The target is a monooxygenase family protein from Oligoflexus, possibly a single domain of it.

Target sequence: MKETLVQRPDLDKAEHLTLIVGLSCRNLRGFLFMWMNVISFIWATKKAPGCTHILPGVISPFSILLVSYWTSPRDMMRFVKAPAHMRWMQFIYKHPRSLNLFNETYGRPQSANYINSPRGYAGSLKSEQGRDV

Starting binder sequence: DEEEEEEVEKLVDQLINVIKNVIYIFGGDDDDDELAEQLVKAALEGQEDKIKRLKNYPDLKKEFIERLEKLFTENNLPKLLSYVEKIFQ

Backbone model:
């Protein structure tokens, strides 16, 4: 049986994407890289065309999550291929003992519940915004 | 010796999977071949210790090279084919 490439979802059909990126440190180099760049990670994502919302989070001093919401798969890939993001990925691939990374792309939520001001997916809908509940 | 060879066999699969993931995420666009090329090269550099071990096992080295060339051809990354020979220099 031929080893097949990991099947990629058909991103051209998705109108809304949720991107979850997790970083965790494996050594001091990774720790310094992550914390020296975390503001840049957040700002570049927040300013990227097609990104409507970002939720940064700290799991521990050694691990962070960045959740971002995208209205266009092509705009998300343009950000992923941008020079700043490429420099980050070059570091991570060149120094594999420094960081663990996961990157997962999701569609719309199956269900959602919001109490008071909505965040997450509902916050990503501000360009099509009706009255929020 | 035989235990080491089994470990090296696993390295081929591990190395190919690393490169597949780079290509899956960043490859596939003719106009952006340079981007995928840069990241594949960075990934191979990051795996230098594992790649060096393949030098001692010619059949596994040949398998790795063949799988890389197939992967680059299938994903329309022909510029990386010339780089494959440099990996072991």
């Amino acid at each position: 049986m031929k080893e097949t490439l990991v099947q990629r979802p058909d991103l051209d059909k998705a109108e809304h994407l949720t991107l979850i990126v997790g970083l965790s440190c494996r050594n001091l180099r990774g720790f310094l890289f992550m914390w020296m760049n975390v503001i840049s990670f957040i700002w570049a994502t927040k300013k990227a065309p097609g990104c409507t919302h970002i939720l940064p989070g700290v799991i521990s001093p050694f691990s962070i999550l960045l959740v971002s919401y995208w209205t266009s798969p092509r705009d998300m890939m343009r950000f992923v291929k941008a020079p700043a993001h490429m420099r980050w990925m070059q570091f991570i691939y060149k120094h594999p003992r420094s960081l663990n990374l996961f990157n997962e792309t999701y569609g719309r939520p199956q269900s959602a519940n919001y109490i008071n001001s909505p965040r997450g997916y509902a916050g990503s809908l501000k360009s099509e915004q009706g009255r929020d509940v | 010796d035989e235990e080491e060879e089994e470990e090296v066999e696993k390295l081929v699969d591990q190395l190919i999977n690393v490169i597949k993931n780079v290509i899956y995420i960043f490859g596939g666009d003719d106009d952006d071949d340079e981007l995928a090329e840069q990241l594949v090269k960075a990934a191979l550099e990051g795996q230098e210790d594992k790649i060096k071990r393949l030098k001692n096992y010619p059949d596994l080295k040949k398998e790795f090279i063949e799988r890389l060339e197939k992967l680059f051809t299938e994903n329309n990354l022909p510029k990386l084919l010339s780089y494959v020979e440099k990996i072991f220099q």

All structures and changes in binding described here come from computer prediction, and none is a laboratory measurement.

The first trial swaps the binder's Ala42 to Asp, in the second helix, where the alanine rests against the target's Gln90. The swap is computed to be strongly unfavorable, and no reliable binding arrangement emerges. A carboxylate is costly to strip of water, and this close approach to the target probably cannot repay that cost.

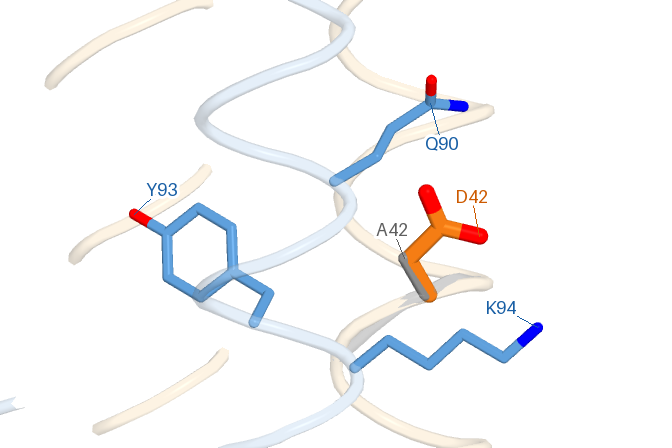
Ala42 to Asp on the earlier design's pose, with the old side chain gray, the new one orange, and target Gln90, Tyr93 and Lys94 blue. Each close-up shows one of several predicted models, with close polar atoms joined by dashes; only those that persist from model to model count as bonds in the text.

Trial 2 returns to the starting binder and changes Leu35 to Asp and Glu45 to Asp. The leucine lies against the target's Met86, and the glutamate forms a salt bridge with its Lys94. Together the swaps are computed to be unfavorable, leaving the binder's placement uncertain. Putting a charge in place of a hydrophobic contact is the likelier problem, though this pair cannot separate that from shortening the glutamate.

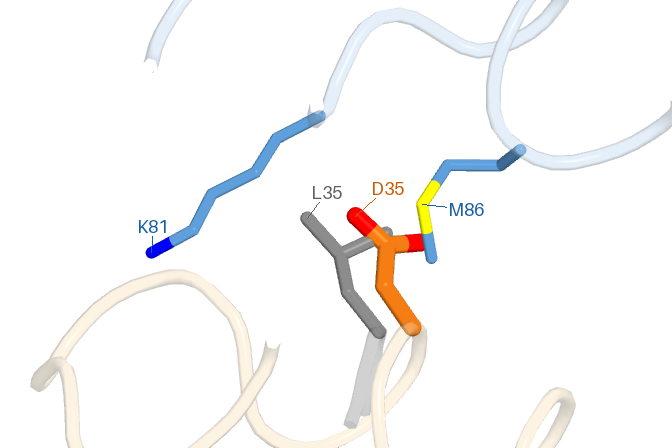
Leu35 to Asp, with target Lys81 and Met86.

Trial 3 takes Ala42, the neighbor of target Gln90, to Ser. This is computed to be favorable, and the serine variant becomes the working design. The contact with Gln90 persists and no new one explains the gain. Perhaps a small, neutral hydroxyl suits the glutamine's polar surroundings without the penalty of aspartate's charge.

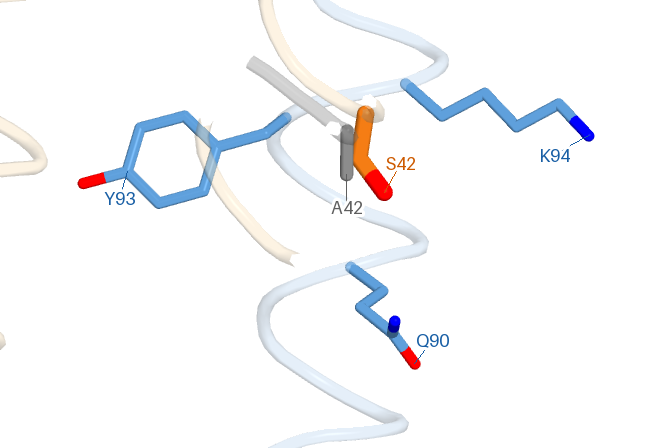
Ala42 to Ser, with target Gln90, Tyr93 and Lys94.

Trial 4 combines Val22 to Leu, in the first helix, with Gly46 to Trp, in the second. The valine sits against the target's Tyr93, while the glycine just grazes Tyr93, Lys94 and Pro96. The result is computed to be highly unfavorable, with no dependable model of the complex. An indole may not fit where there was no side chain, but leucine's different branching could also contribute.

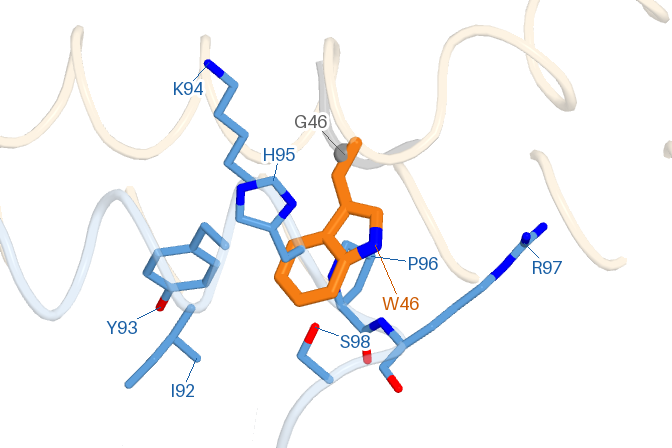
Gly46 to Trp on the earlier pose, with the target stretch from Ile92 to Ser98.

In trial 5 the swaps are Tyr24 to Ile and Asp32 to Tyr. Tyr24 had a backbone hydrogen bond to the target's Arg8 in the starting model but has no consistent partner in the working design, whereas Asp32 leans on the target's Lys81 and forms a salt bridge with it. The pair is computed to be very unfavorable, and the binder cannot be placed reliably. I suspect the lost charge pairing, although neither swap is tested alone.

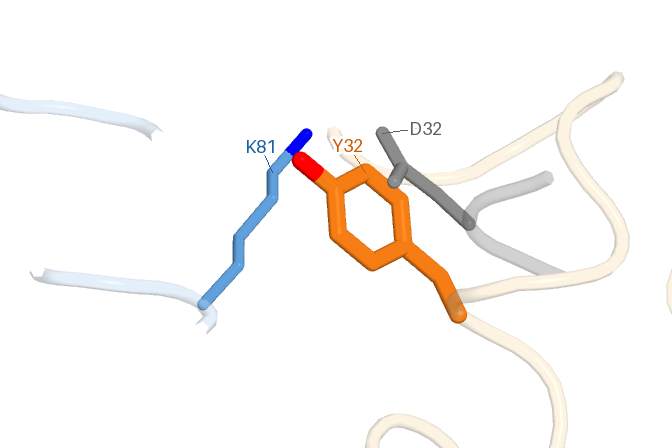
Asp32 to Tyr on the earlier pose, with target Lys81.

Trial 6 changes Ile25 to Tyr and Leu39 to Phe. Ile25 only brushes the target's Met77 and Tyr93, but Leu39 nestles among Met86, Met89, Gln90 and Tyr93 along a target helix. These swaps are computed to be sharply unfavorable and yield no convincing complex. A rigid ring may be too bulky for the leucine's central seat, though the new tyrosine could crowd the interface too.

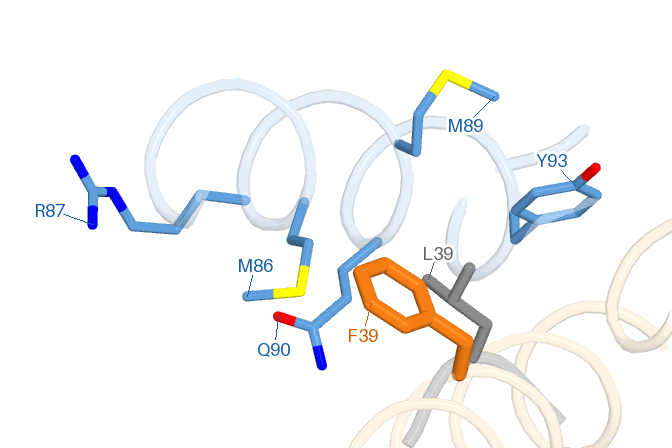
Leu39 to Phe, with target Met86, Arg87, Met89, Gln90 and Tyr93.

Trial 7 alters adjacent residues, Ser42 to Val and Ala43 to Met, which touch the target's Gln90 and Tyr93 respectively. The combination is computed to be heavily unfavorable, with no settled binding mode. Both side chains grow where the helices seem to run close together, so either might push them apart.

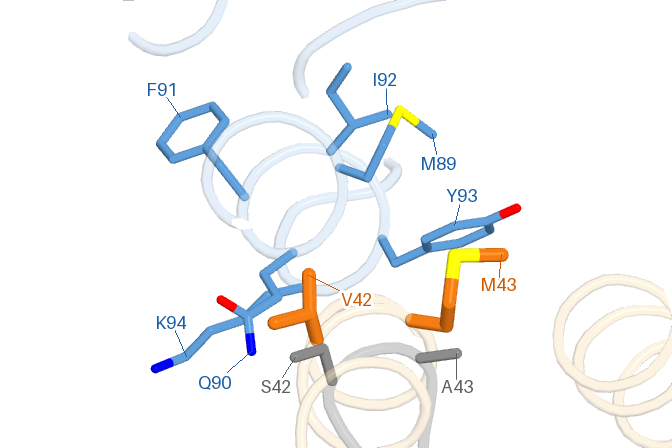
Ser42 to Val and Ala43 to Met on the earlier pose, with the target stretch from Met89 to Lys94.

Trial 8 swaps Gly46 to Asn, at the spot that skims the target's Tyr93, Lys94 and Pro96. Even alone, this is computed to be strongly unfavorable, and the placement becomes unreliable. Taken with the tryptophan variant, it suggests that glycine is useful for the room it leaves as the target's helix turns into a loop.

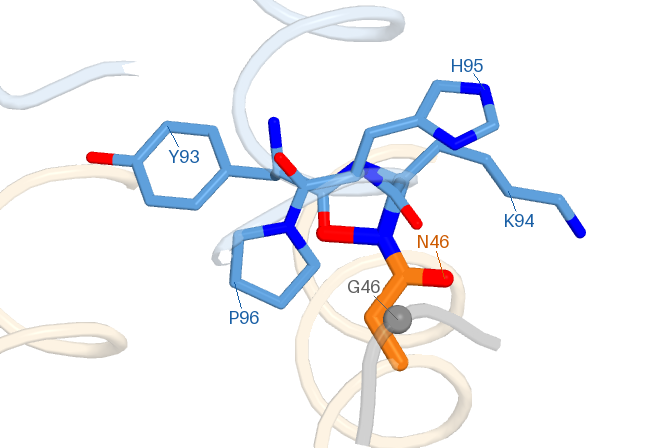
Gly46 to Asn, with target Tyr93, Lys94, His95 and Pro96.

Trial 9 tries Val22 to Trp, replacing the binder's compact contact with target Tyr93. The change is computed to be very unfavorable, and no trustworthy arrangement is found. Aromatic rings can pack well together, but the space beside this tyrosine is probably too small for an indole.

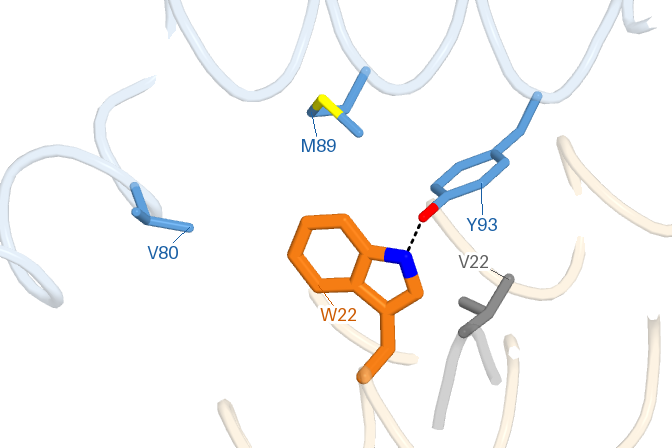
Val22 to Trp, with target Val80, Met89 and Tyr93.

In trial 10, Ala43, whose methyl group also meets target Tyr93, goes to Lys. Binding is computed to be far less favorable, with the binder's position left in doubt. Lysine is long and charged, and either property could be awkward in a snug site near the target's own Lys94 and Arg97.

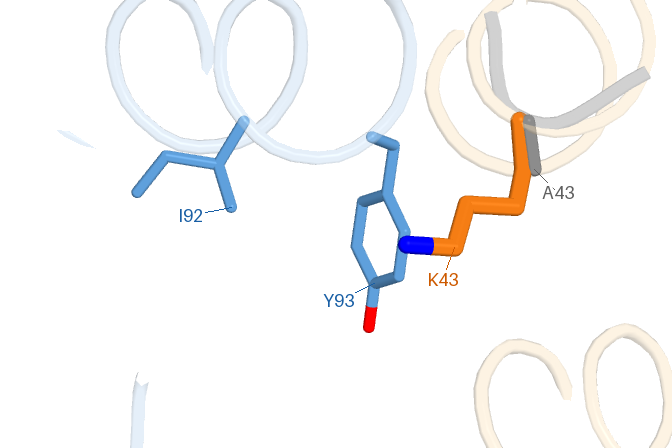
Ala43 to Lys on the earlier pose, with target Ile92 and Tyr93.

Trial 11 swaps Asp49 to Glu, lengthening the binder's salt-bridge partner for Arg97 in the target's loop. This is computed to be strongly unfavorable and gives no dependable complex. Since the charge is unchanged, the extra methylene may misplace the carboxylate, but the contacts do not explain so large an effect.

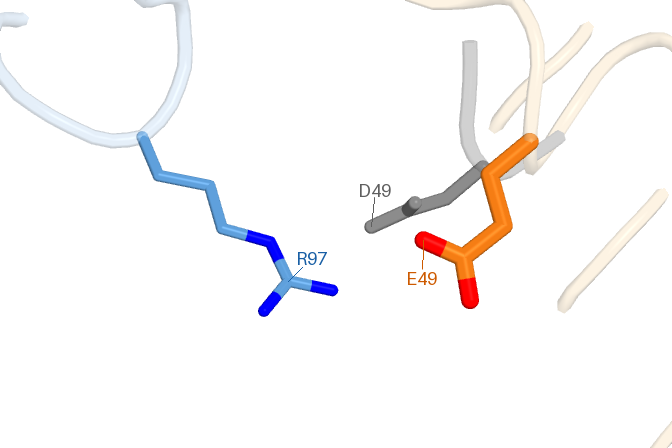
Asp49 to Glu, with target Arg97.

Trial 12 pairs Gln47 to Tyr with Lys50 to Glu. The glutamine makes only glancing contact with the target's Pro96, and the lysine has no regular partner. The pair is computed to be favorable, and both swaps join Ser42 in the working design. Tyr47 now lies against Pro96, and Glu50 forms a salt bridge with Arg97. Elsewhere, Ser42 gains contact with target Lys94 while the binder's Phe26 loses touch with Tyr93. Aromatic rings pack well on proline, and an acid suits arginine better than a lysine does, so either swap or both could be responsible.

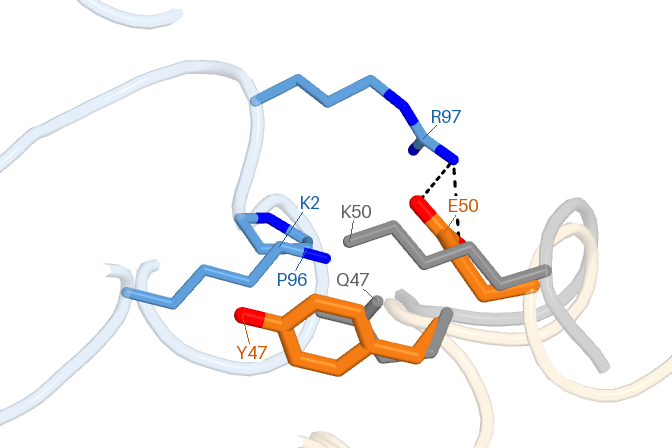
Gln47 to Tyr and Lys50 to Glu, with target Lys2, Pro96 and Arg97.

Trial 13 changes Val22, still against target Tyr93, to Ile. The swap is computed to be favorable and is carried forward. Ile22 touches the same tyrosine, probably filling the space a little better while keeping valine's beta branch. Tryptophan is much larger and leucine lacks that branch, although leucine was only tried alongside Trp46.

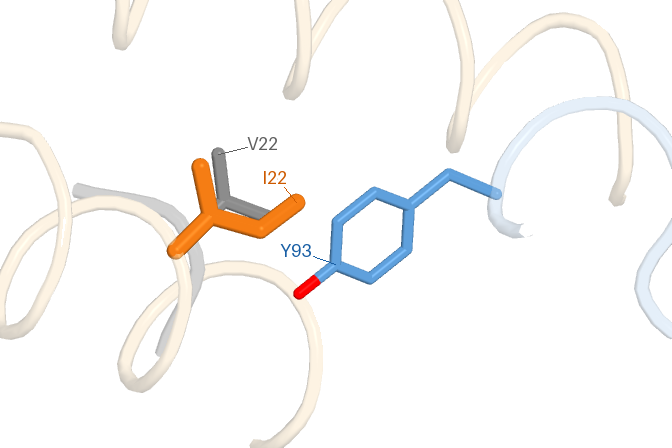
Val22 to Ile, with target Tyr93.

Trial 14 tests Glu45 to Asp by itself, the glutamate by now only brushing the target's Lys94. The effect is computed to be essentially neutral, so the working design keeps Glu45. The aspartate rests against Lys94, and either acid seems acceptable. That points toward Leu35 to Asp as the trouble in trial 2, though the surrounding design has since changed.

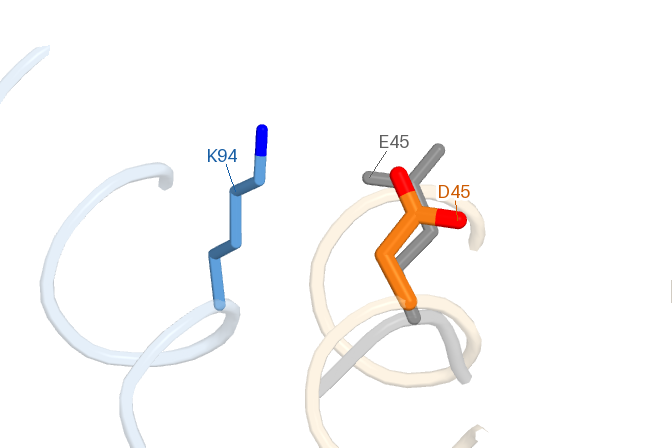
Glu45 to Asp, with target Lys94.

Trial 15 combines Ala43 to Leu, beside target Tyr93, with Glu50 to Lys, which reverses the charge paired with Arg97. This is computed to be unfavorable, and neither swap is kept. Leu43 still meets Tyr93, but the binder's Val18 loses its contact with that ring, and Lys50 finds no lasting partner. Crowding at the tyrosine and the missing salt bridge are both plausible causes.

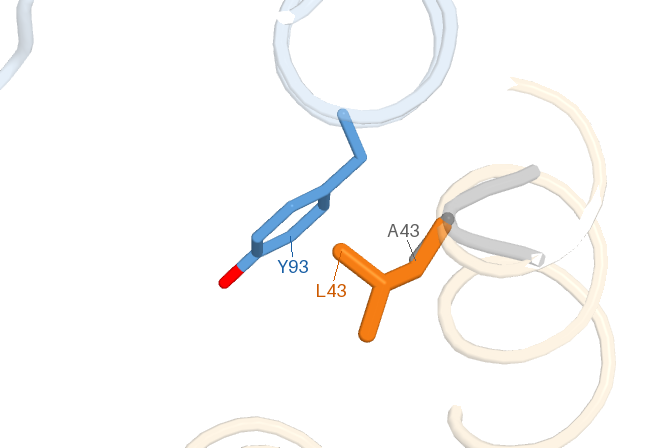
Ala43 to Leu, with target Tyr93.

Trial 16 swaps Phe26 to Tyr and Pro78 to Glu. Phe26, in the first helix, lies against the target's Val80 and Met86, while Pro78, in the fourth, has no steady contact with the target. The pair is computed to be favorable, and both enter the working design. Tyr26 keeps the ring's contacts and also reaches Lys81, whose polar end may suit a hydroxyl. Glu78 makes no lasting contact either, but replacing proline could steady its helix, so the credit cannot be assigned.

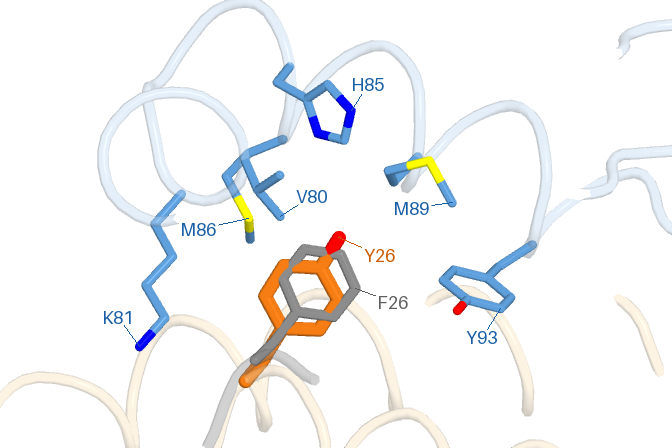
Phe26 to Tyr, with target Val80, Lys81, His85, Met86, Met89 and Tyr93.

This working design is the best of the run, computed to be far more favorable than the start and modelled with a confident interface. It carries Ile22, Tyr26, Ser42, Tyr47, Glu50 and Glu78.

Final binder sequence: DEEEEEEVEKLVDQLINVIKNIIYIYGGDDDDDELAEQLVKSALEGYEDEIKRLKNYPDLKKEFIERLEKLFTENNLEKLLSYVEKIFQ

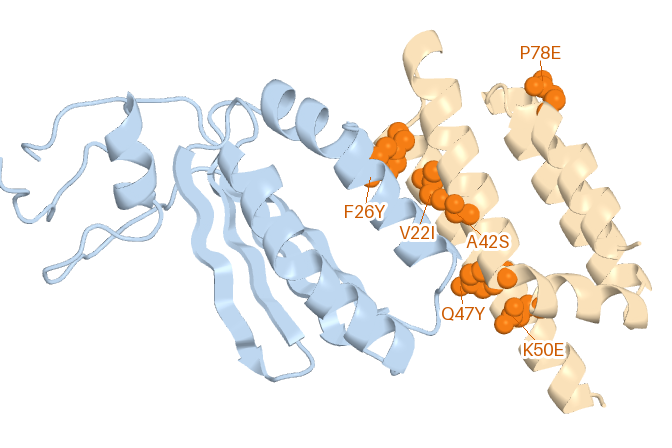
The final complex, with the target pale blue, the binder pale orange, and side chains that differ from the start as orange spheres.

The predictions favor a binder with a closely fitted hydrophobic center. Val18 and Ile22 meet the target's Tyr93, Leu39 sits among Met86, Met89, Gln90 and Tyr93, and Leu35 lies against Lys81 and Met86. Aromatic rings suit the flanks, with Tyr26 against Val80, Lys81 and Met86, and Tyr47 on Pro96. Acids answer the target's positive charges: Asp32 for Lys81, Glu45 or an aspartate for Lys94, and Glu50 for Arg97. Position 49 prefers Asp to Glu, at least before Glu50 arrives.

Where the helices approach closely, the predictions favor small residues: serine at 42, alanine at 43 and glycine at 46. They argue against charge at 42, lysine at 43, tryptophan at 22 and added bulk at 46. On the weaker evidence of paired swaps, they also discourage a ring at 39, an acid at 35, and giving up the acids at 32 and 50.